Engineer: The binder covers a largely hydrophobic patch of strands, loops and short helical stretches on a probable nicotinate-nucleotide adenylyltransferase from a Flavobacteriaceae bacterium.

The target is: MQKIGLFFGTFDPIHKGHLELINFFIKNSDLEFIWLILTPQSPFKKKTEIQSSSSRLELISIALEGNSKVKINTIEFELPKPNYTFLTLRELKKQYPDNKFILLLGADNIVNFQNWKAYNEILENHELYIYPRKISGPIPNYFINHPKIYWMNAPLIDASSTDIRNKIKNKKSIRNLVPENVCYSILEKKLYI

The starting minibinder is: SERERRRLINKYEFLLNYYTDYMKSDDYADALKEKGIKAEDYAKMVAEMLQQLYDAYIAVANA

In silico complex, binder last:
């Protein structure tokens, strides 16, 4: 059974922090592939601040050019709203029964994972690989001791799509935060202004 | 096994770094004050958890 890491996000835009994590998991884990699961809408972002799905997909494609181990997946756009991760995982198992899906989560998500709808179903059926993030609270002991949760010593990523969008609105440079080809595409298409 | 040792040391290092950063943060100080938890008591609880993880790693590494 091939192990596929699922990296959910709005990627609005994709940035070097995302790419560093992706490269870490490819080089330092048992994952054969990473699928970027593009989220139609983040529950924590204003709808008017989310770039169109086609623009986000284009930037991801540009950023991932030449990497055969990373794929974009848009299954959540075909699912009823709101998009709950446990439902997305069920659909992925239905469509790809020969794959083992592993959920890649930041530490900021594991802190509140007990509040996710059907979180126990997710843990019954999937392993979680946790990467570092700027902390947002203590991690519940139940998760620290859970046999299906693995802690990954990935680089601590200090970049965020929100900061990038704010810098663009304030006419600040983002050249060091995204790949050069992504930067040119954002500027050429006047995204996030 | 080597896989088990690596899993245990990765977990220890992850949580050590995570809680080291947490206990330096403004959010930590505010959260302890809000909940009425003494910083000393919380730090002791974190240190005990990290010690248990390190001991588990040593036990596997020496087996």
């Amino acid at each position: 059974m091939q192990k596929i890491g699922l990296f959910f996000g709005t990627f609005d835009p994709i940035h070097k922090g995302h790419l560093e994590l992706i490269n870490f998991f490819i080089k330092n884990s048992d994952l054969e592939f990473i699928w970027l699961i593009l989220t139609p809408q983040s529950p924590f972002k204003k709808k008017t601040e989310i770039q169109s799905s086609s623009s986000r997909l284009e930037l991801i494609s540009i950023a991932l050019e030449g990497n055969s181990k990373v794929k974009i997946n848009t299954i959540e756009f075909e699912l009823p709203k709101p998009n709950y991760t446990f439902l997305t995982l069920r659909e992925l198992k239905k469509q790809y029964p020969d794959n083992k899906f592993i959920l890649l989560l930041g530490a900021d998500n594991i802190v509140n994972f007990q509040n996710w709808k059907a979180y126990n179903e997710i843990l019954e059926n999937h392993e979680l690989y946790i990467y570092p993030r700027k902390i947002s609270g203590p991690i519940p002991n139940y998760f620290i001791n859970h046999p299906k949760i693995y802690w990954m010593n990935a680089p601590l990523i200090d970049a965020s799509s929100t900061d990038i969008r704010n810098k663009i609105k304030n006419k600040k440079s983002i050249r060091n935060l995204v790949p050069e080809n992504v930067c040119y595409s954002i500027l050429e298409k006047k995204l996030y202004i | 096994s080597e896989r088990e040792r690596r899993r245990l040391i990765n977990k220890y290092e992850f949580l050590l770094n995570y809680y080291t950063d947490y206990m330096k943060s403004d959010d930590y100080a505010d959260a302890l004050k809000e909940k009425g938890i003494k910083a000393e008591d919380y730090a002791k609880m974190v240190a005990e958890m990290l010690q248990q993880l390190y001991d588990a790693y040593i036990a596997v590494a020496n087996a």

Analyst: Its first helix lies along that patch. Every structure and binding effect here is computed, not measured.

Engineer: What does Lys11Arg do in the binder's first helix?

Analyst: It ranks higher and becomes the running best. Like lysine, arginine hydrogen-bonds to the backbone of target Ile144 and rests against Ile144 and Trp151. Its broad, charged tip may suit that backbone better, though contacts also shift elsewhere.

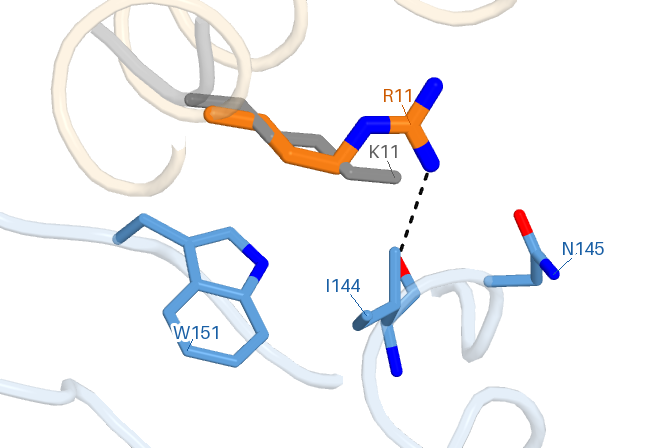
Lys11Arg beside target Ile144, Asn145 and Trp151, with the old side chain gray, the new one orange and target residues blue. The close-ups each come from a single predicted structure, whose polar contacts are dashed; some don't hold up in repeat predictions, and the text doesn't count them.

Engineer: And Ile9Lys, in the same helix?

Analyst: The ranking is about the same, so the running best stays. Neither side chain makes lasting contact with the target.

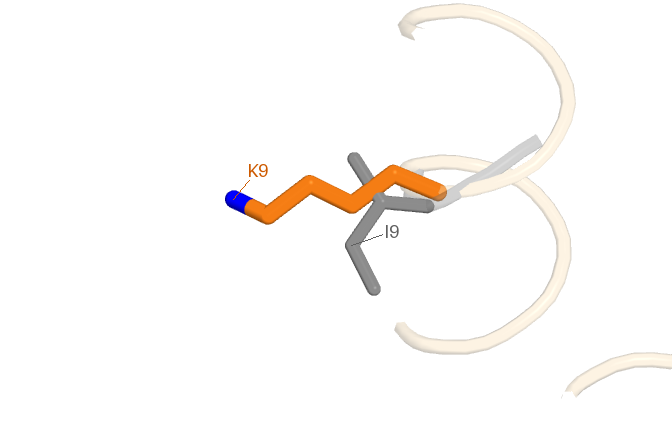
Ile9Lys, with no target residue near enough to draw.

Engineer: How does Tyr18Asn fare?

Analyst: It is predicted to bind far more weakly. Tyrosine lies against target Ala107, Ile135, Gly137 and Ile139 and hydrogen-bonds to the Gly137 backbone. Asparagine loses that bond and only grazes the surface, probably too small and polar for this hydrophobic spot.

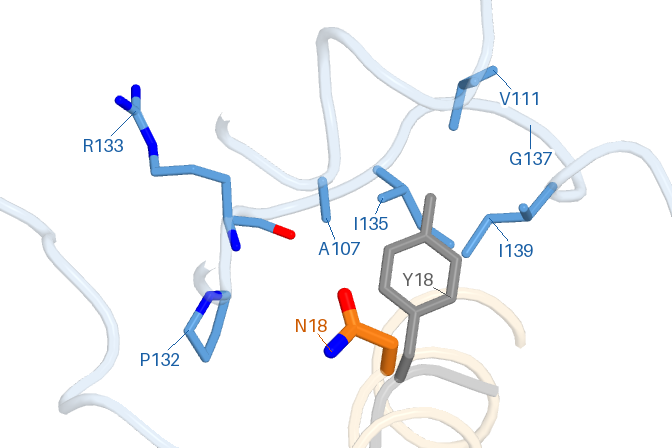
Tyr18Asn among target Ala107, Ile135, Gly137 and Ile139.

Engineer: What about Arg11Asn?

Analyst: That mutant ranks far lower. Asparagine still touches target Trp151 and bonds to its backbone, but loses both the bond and the packing with Ile144. Reach appears to matter here.

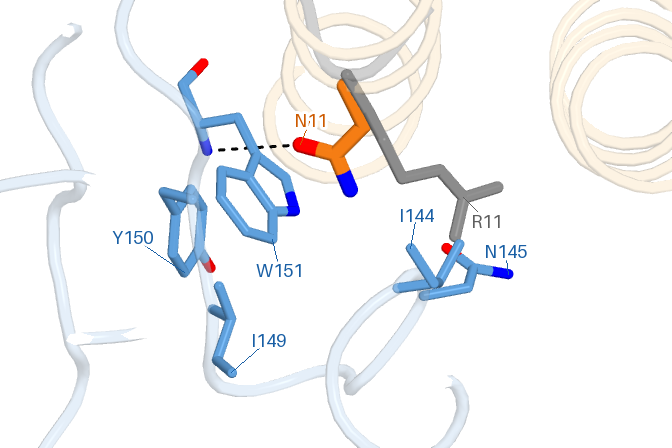
Arg11Asn near target Ile144 and Trp151.

Engineer: Does Leu15Met change anything?

Analyst: It ranks about level and is not kept. Leucine touches target Ile144, while flexible methionine also reaches Ile139 and Trp151, without a clear benefit.

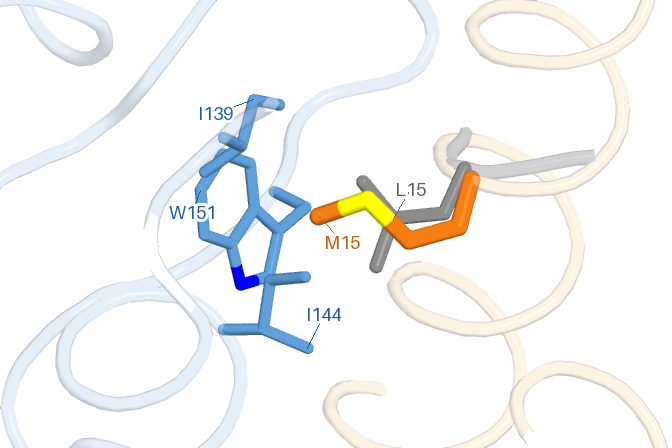
Leu15Met with target Ile139, Ile144 and Trp151.

Engineer: What happens with Arg11Tyr + Tyr18Phe + Asp21Glu + Tyr22Gln?

Analyst: It is a much poorer predicted binder, with no reliable placement on the target. The mutations remove the groups that bond to the backbones of target Ile144 and Gly137, plus the ring covering Ile135, Gly137 and Pro138. Their separate costs cannot be read from this mutant.

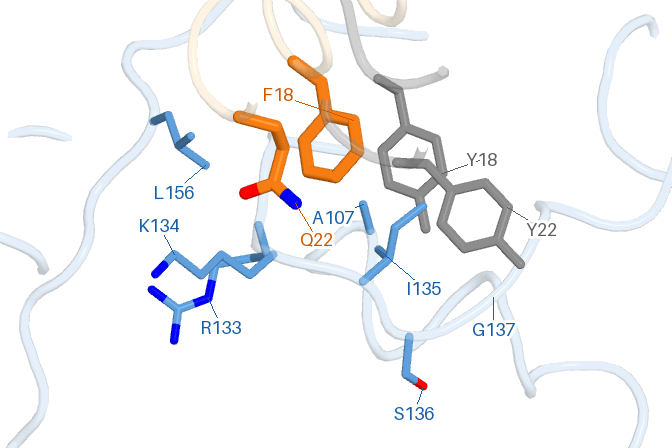
Tyr18Phe and Tyr22Gln near target Ala107, Ile135 and Gly137.

Engineer: And Arg7Tyr + Arg11Val + Leu15Ile + Tyr42Asn?

Analyst: This ranks far lower, and its docking is uncertain. Originally, binder Arg7 rests on target Tyr150, Arg11 and Leu15 meet Ile144, and Tyr42 in the third helix brushes Pro138. Valine cannot supply arginine's hydrogen bond, and branching near the backbone makes valine and isoleucine less suited to helices, but no single cause is isolated.

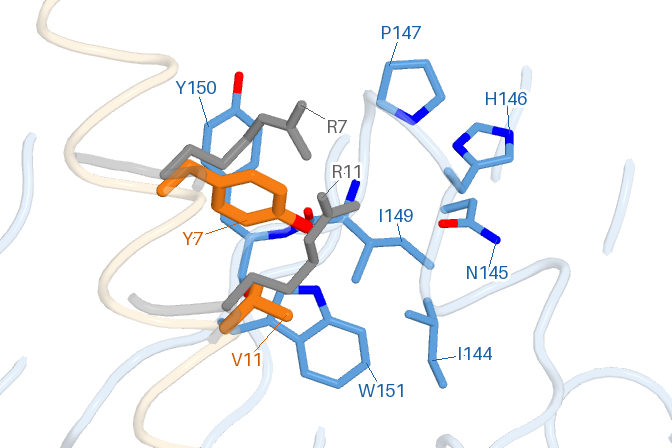
Arg11Val and Arg7Tyr, laid onto the earlier design's pose, near target Ile144, Tyr150 and Trp151.

Engineer: How about Asn10Arg + Asp21Glu + Tyr22Leu + Leu53Val?

Analyst: Predicted binding is roughly unchanged, so none is adopted. Leucine covers target Ile135, Gly137 and Pro138 as tyrosine does, and glutamate keeps aspartate's contact with Ile135. Arginine loses a backbone hydrogen bond with target Asn153, and valine only skims Ile144. These positions seem fairly forgiving.

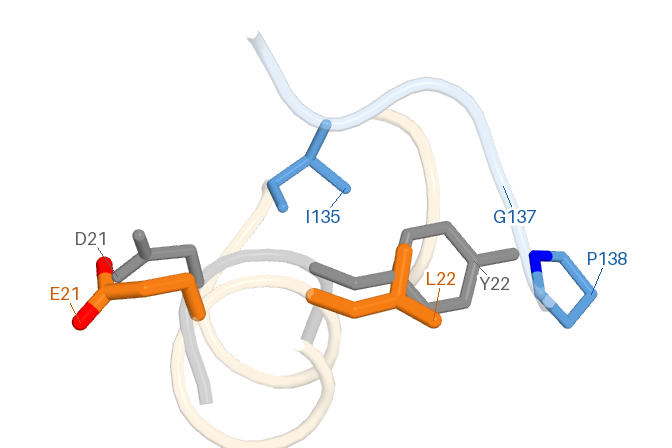
Tyr22Leu and Asp21Glu beside target Ile135, Gly137 and Pro138.

Engineer: What does Gln52Glu do in the third helix?

Analyst: The ranking hardly moves, and the running best stands. The mutation adds a negative charge where neither residue steadily touches the target.

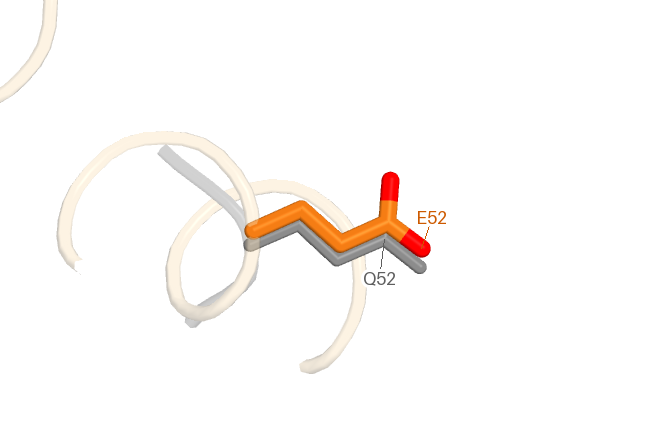
Gln52Glu, with no target residue within drawing range.

Engineer: What comes of Arg3Met + Arg7Ser + Phe14His + Leu53Asp?

Analyst: It is predicted to bind much more weakly, and no dependable complex emerges. Binder Arg3's salt bridge to target Asp30 becomes impossible, and serine shortens the side chain resting on Tyr150. Histidine brings polarity where Phe14 nestles among target Ile130, Tyr131, Pro132, Trp151 and Met152, while aspartate replaces a hydrophobic partner of Ile144. Any of these could contribute.

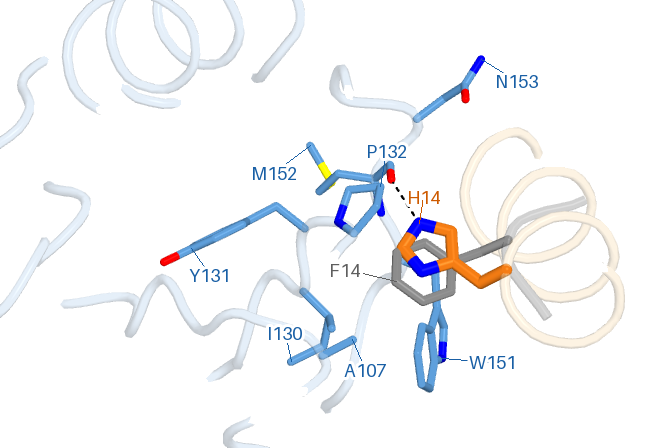
Phe14His among target Ile130, Tyr131, Pro132, Trp151 and Met152.

Engineer: And Glu13Met, in the first helix?

Analyst: It ranks about the same and is set aside. Glutamate hydrogen-bonds to target Asn153, whereas methionine merely brushes it, so that bond looks dispensable.

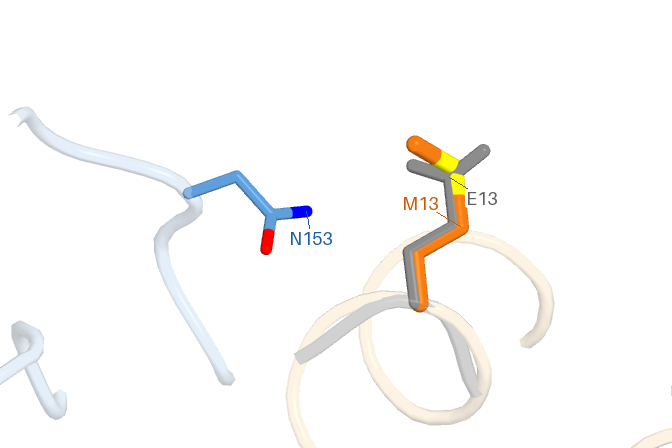
Glu13Met beside target Asn153.

Engineer: What does Arg11Tyr do alone?

Analyst: It ranks far lower, without a trustworthy binding position. A rigid ring presumably cannot copy the way arginine lies along target Trp151 and bonds to the Ile144 backbone. This mutation could by itself account for the earlier combination containing it.

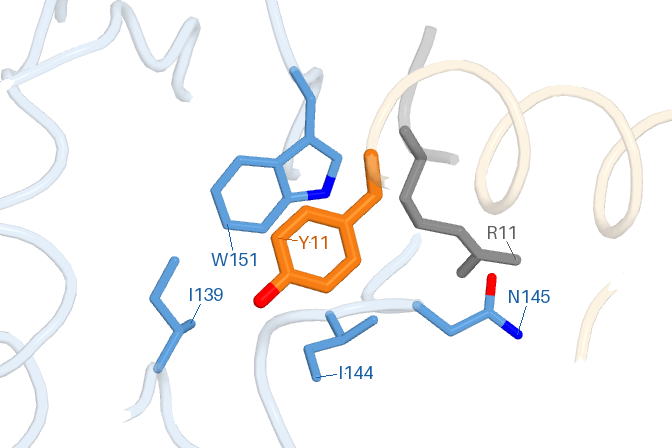
Arg11Tyr near target Ile139, Ile144 and Trp151.

Engineer: How does Arg3Glu + Phe14Leu + Tyr19Phe + Asp21Glu fare?

Analyst: It is a far poorer predicted binder, and where it sits is unclear. Glutamate at position 3 could repel target Asp30, and leucine offers less surface to the pocket beside Trp151. Binder Tyr19 lies on target Pro138 and bonds to the Ile139 backbone, but phenylalanine lacks its hydroxyl. Asp21Glu is tolerated in another combination, so the other mutations are likelier causes.

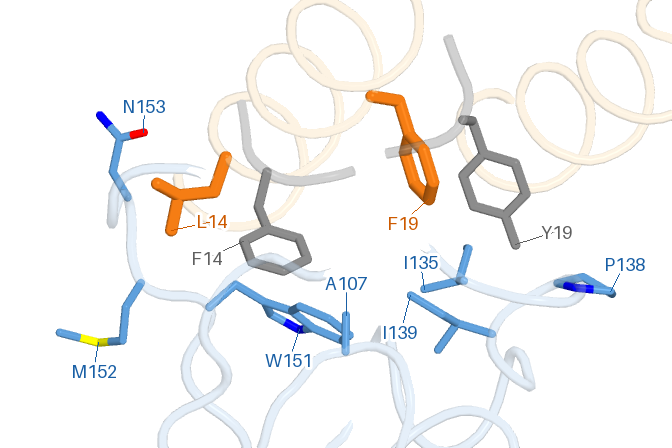
Phe14Leu and Tyr19Phe near target Pro138, Ile139, Trp151 and Met152.

Engineer: What about Leu53Met?

Analyst: The mutant ranks about even and is not carried forward. Leucine sits against target Ile144, while methionine only grazes Ile144 and Asn145, suggesting that close packing here is optional.

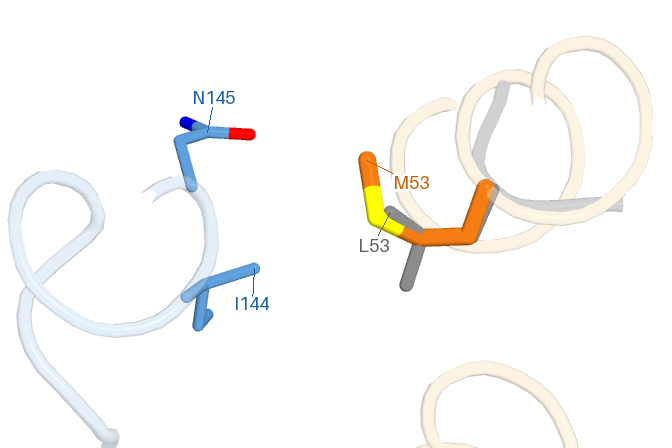
Leu53Met beside target Ile144 and Asn145.

Engineer: And Arg3Ala + Asn10Arg + Asp21Ser + Leu53Phe?

Analyst: It ranks much lower. Alanine gives up the salt bridge to target Asp30 and the bond and packing with Tyr150, while arginine at position 10 loses the bond with Asn153. Serine and phenylalanine still touch target Ile135 and Ile144, respectively. Since Asn10Arg is tolerated elsewhere, Arg3Ala is a plausible cause, though it is not isolated.

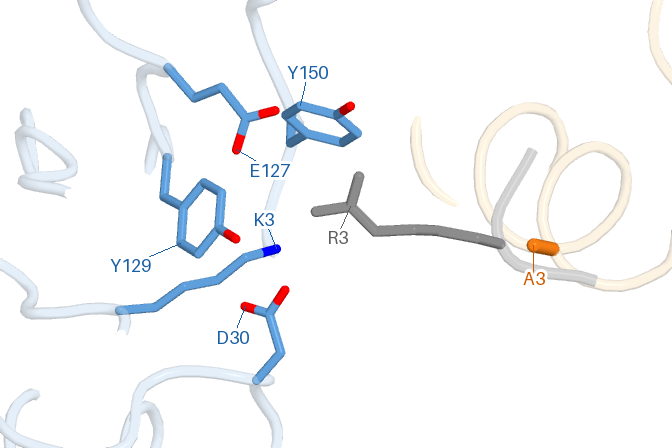
Arg3Ala near target Asp30, Glu127, Tyr129 and Tyr150.

Engineer: What happens with Leu15Met + Leu16Lys + Tyr28Phe + Ala59Lys?

Analyst: It is predicted to bind more tightly and becomes the running best. Methionine again adds target Ile139 and Trp151 to the Ile144 contact, and binder Arg3 gains a hydrogen bond to target Tyr129. The other mutated positions, spread over all three helices, have no steady contact before or after. Leu15Met alone is neutral, so the contacts leave the gain largely unexplained.

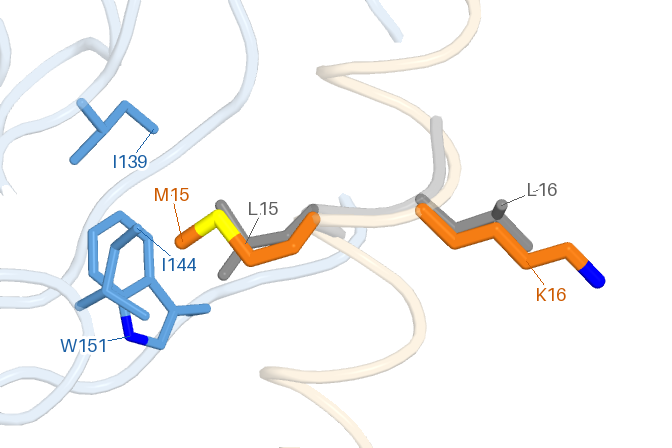
Leu15Met and Leu16Lys, with target Ile139, Ile144 and Trp151.

Engineer: What if Met15Leu reverses one of those?

Analyst: The ranking stays about level, and methionine remains. Leucine retreats to touching only target Ile144, which suggests that the preceding gain rests on the other mutations.

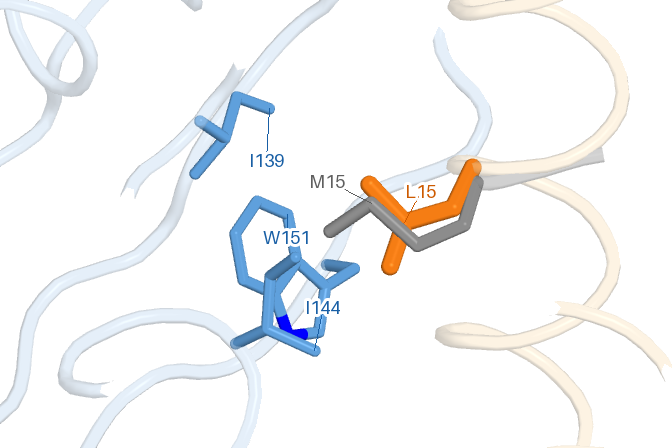
Met15Leu with target Ile139, Ile144 and Trp151.

Engineer: And Asp27Ala, in the second helix?

Analyst: It is a better predicted binder and becomes the running best. Aspartate only skims target Ile135, and alanine makes no lasting contact. No new contact explains the gain, though alanine may steady the helix or remove an awkward charge beside a hydrophobic residue.

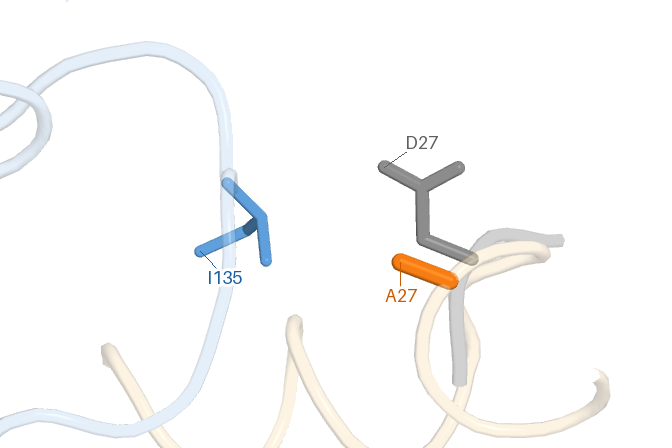
Asp27Ala near target Ile135.

Engineer: Which design is best overall?

Analyst: The one carrying Lys11Arg + Leu15Met + Leu16Lys + Asp27Ala + Tyr28Phe + Ala59Lys. It ranks far higher than the start, with a confidently predicted interface.

Its sequence is: SERERRRLINRYEFMKNYYTDYMKSDAFADALKEKGIKAEDYAKMVAEMLQQLYDAYIKVANA

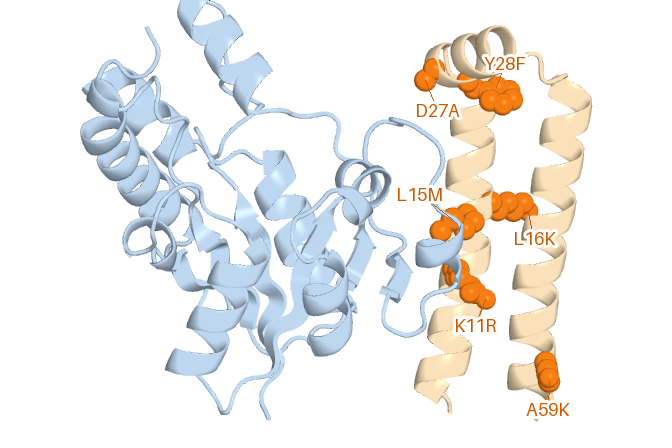
The final complex, with the target pale blue, the binder pale orange and side chains that differ from the start as orange spheres.

Engineer: What does this target want from a binder?

Analyst: The predictions favor one helix combining hydrophobic packing with hydrogen bonds to the target's backbone. The clearest preferences are for long, flexible arginine at binder position 11, reaching target Ile144 across Trp151, and tyrosine at 18, covering the loop around Gly137.

They also favor keeping binder Phe14 in its hydrophobic pocket, Tyr19 against target Pro138 and Ile139, and Arg3 paired with target Asp30 and, in the final design, Glu127. That evidence is weaker, coming from contacts and combined mutations. Binder position 15 accepts leucine or methionine, 22 and 53 tolerate some hydrophobic swaps, and 27 prefers alanine to aspartate.

The changes to avoid, by these predictions, are a short or aromatic side chain at 11, a small polar one at 18, and combinations that strip away Arg3 or Phe14.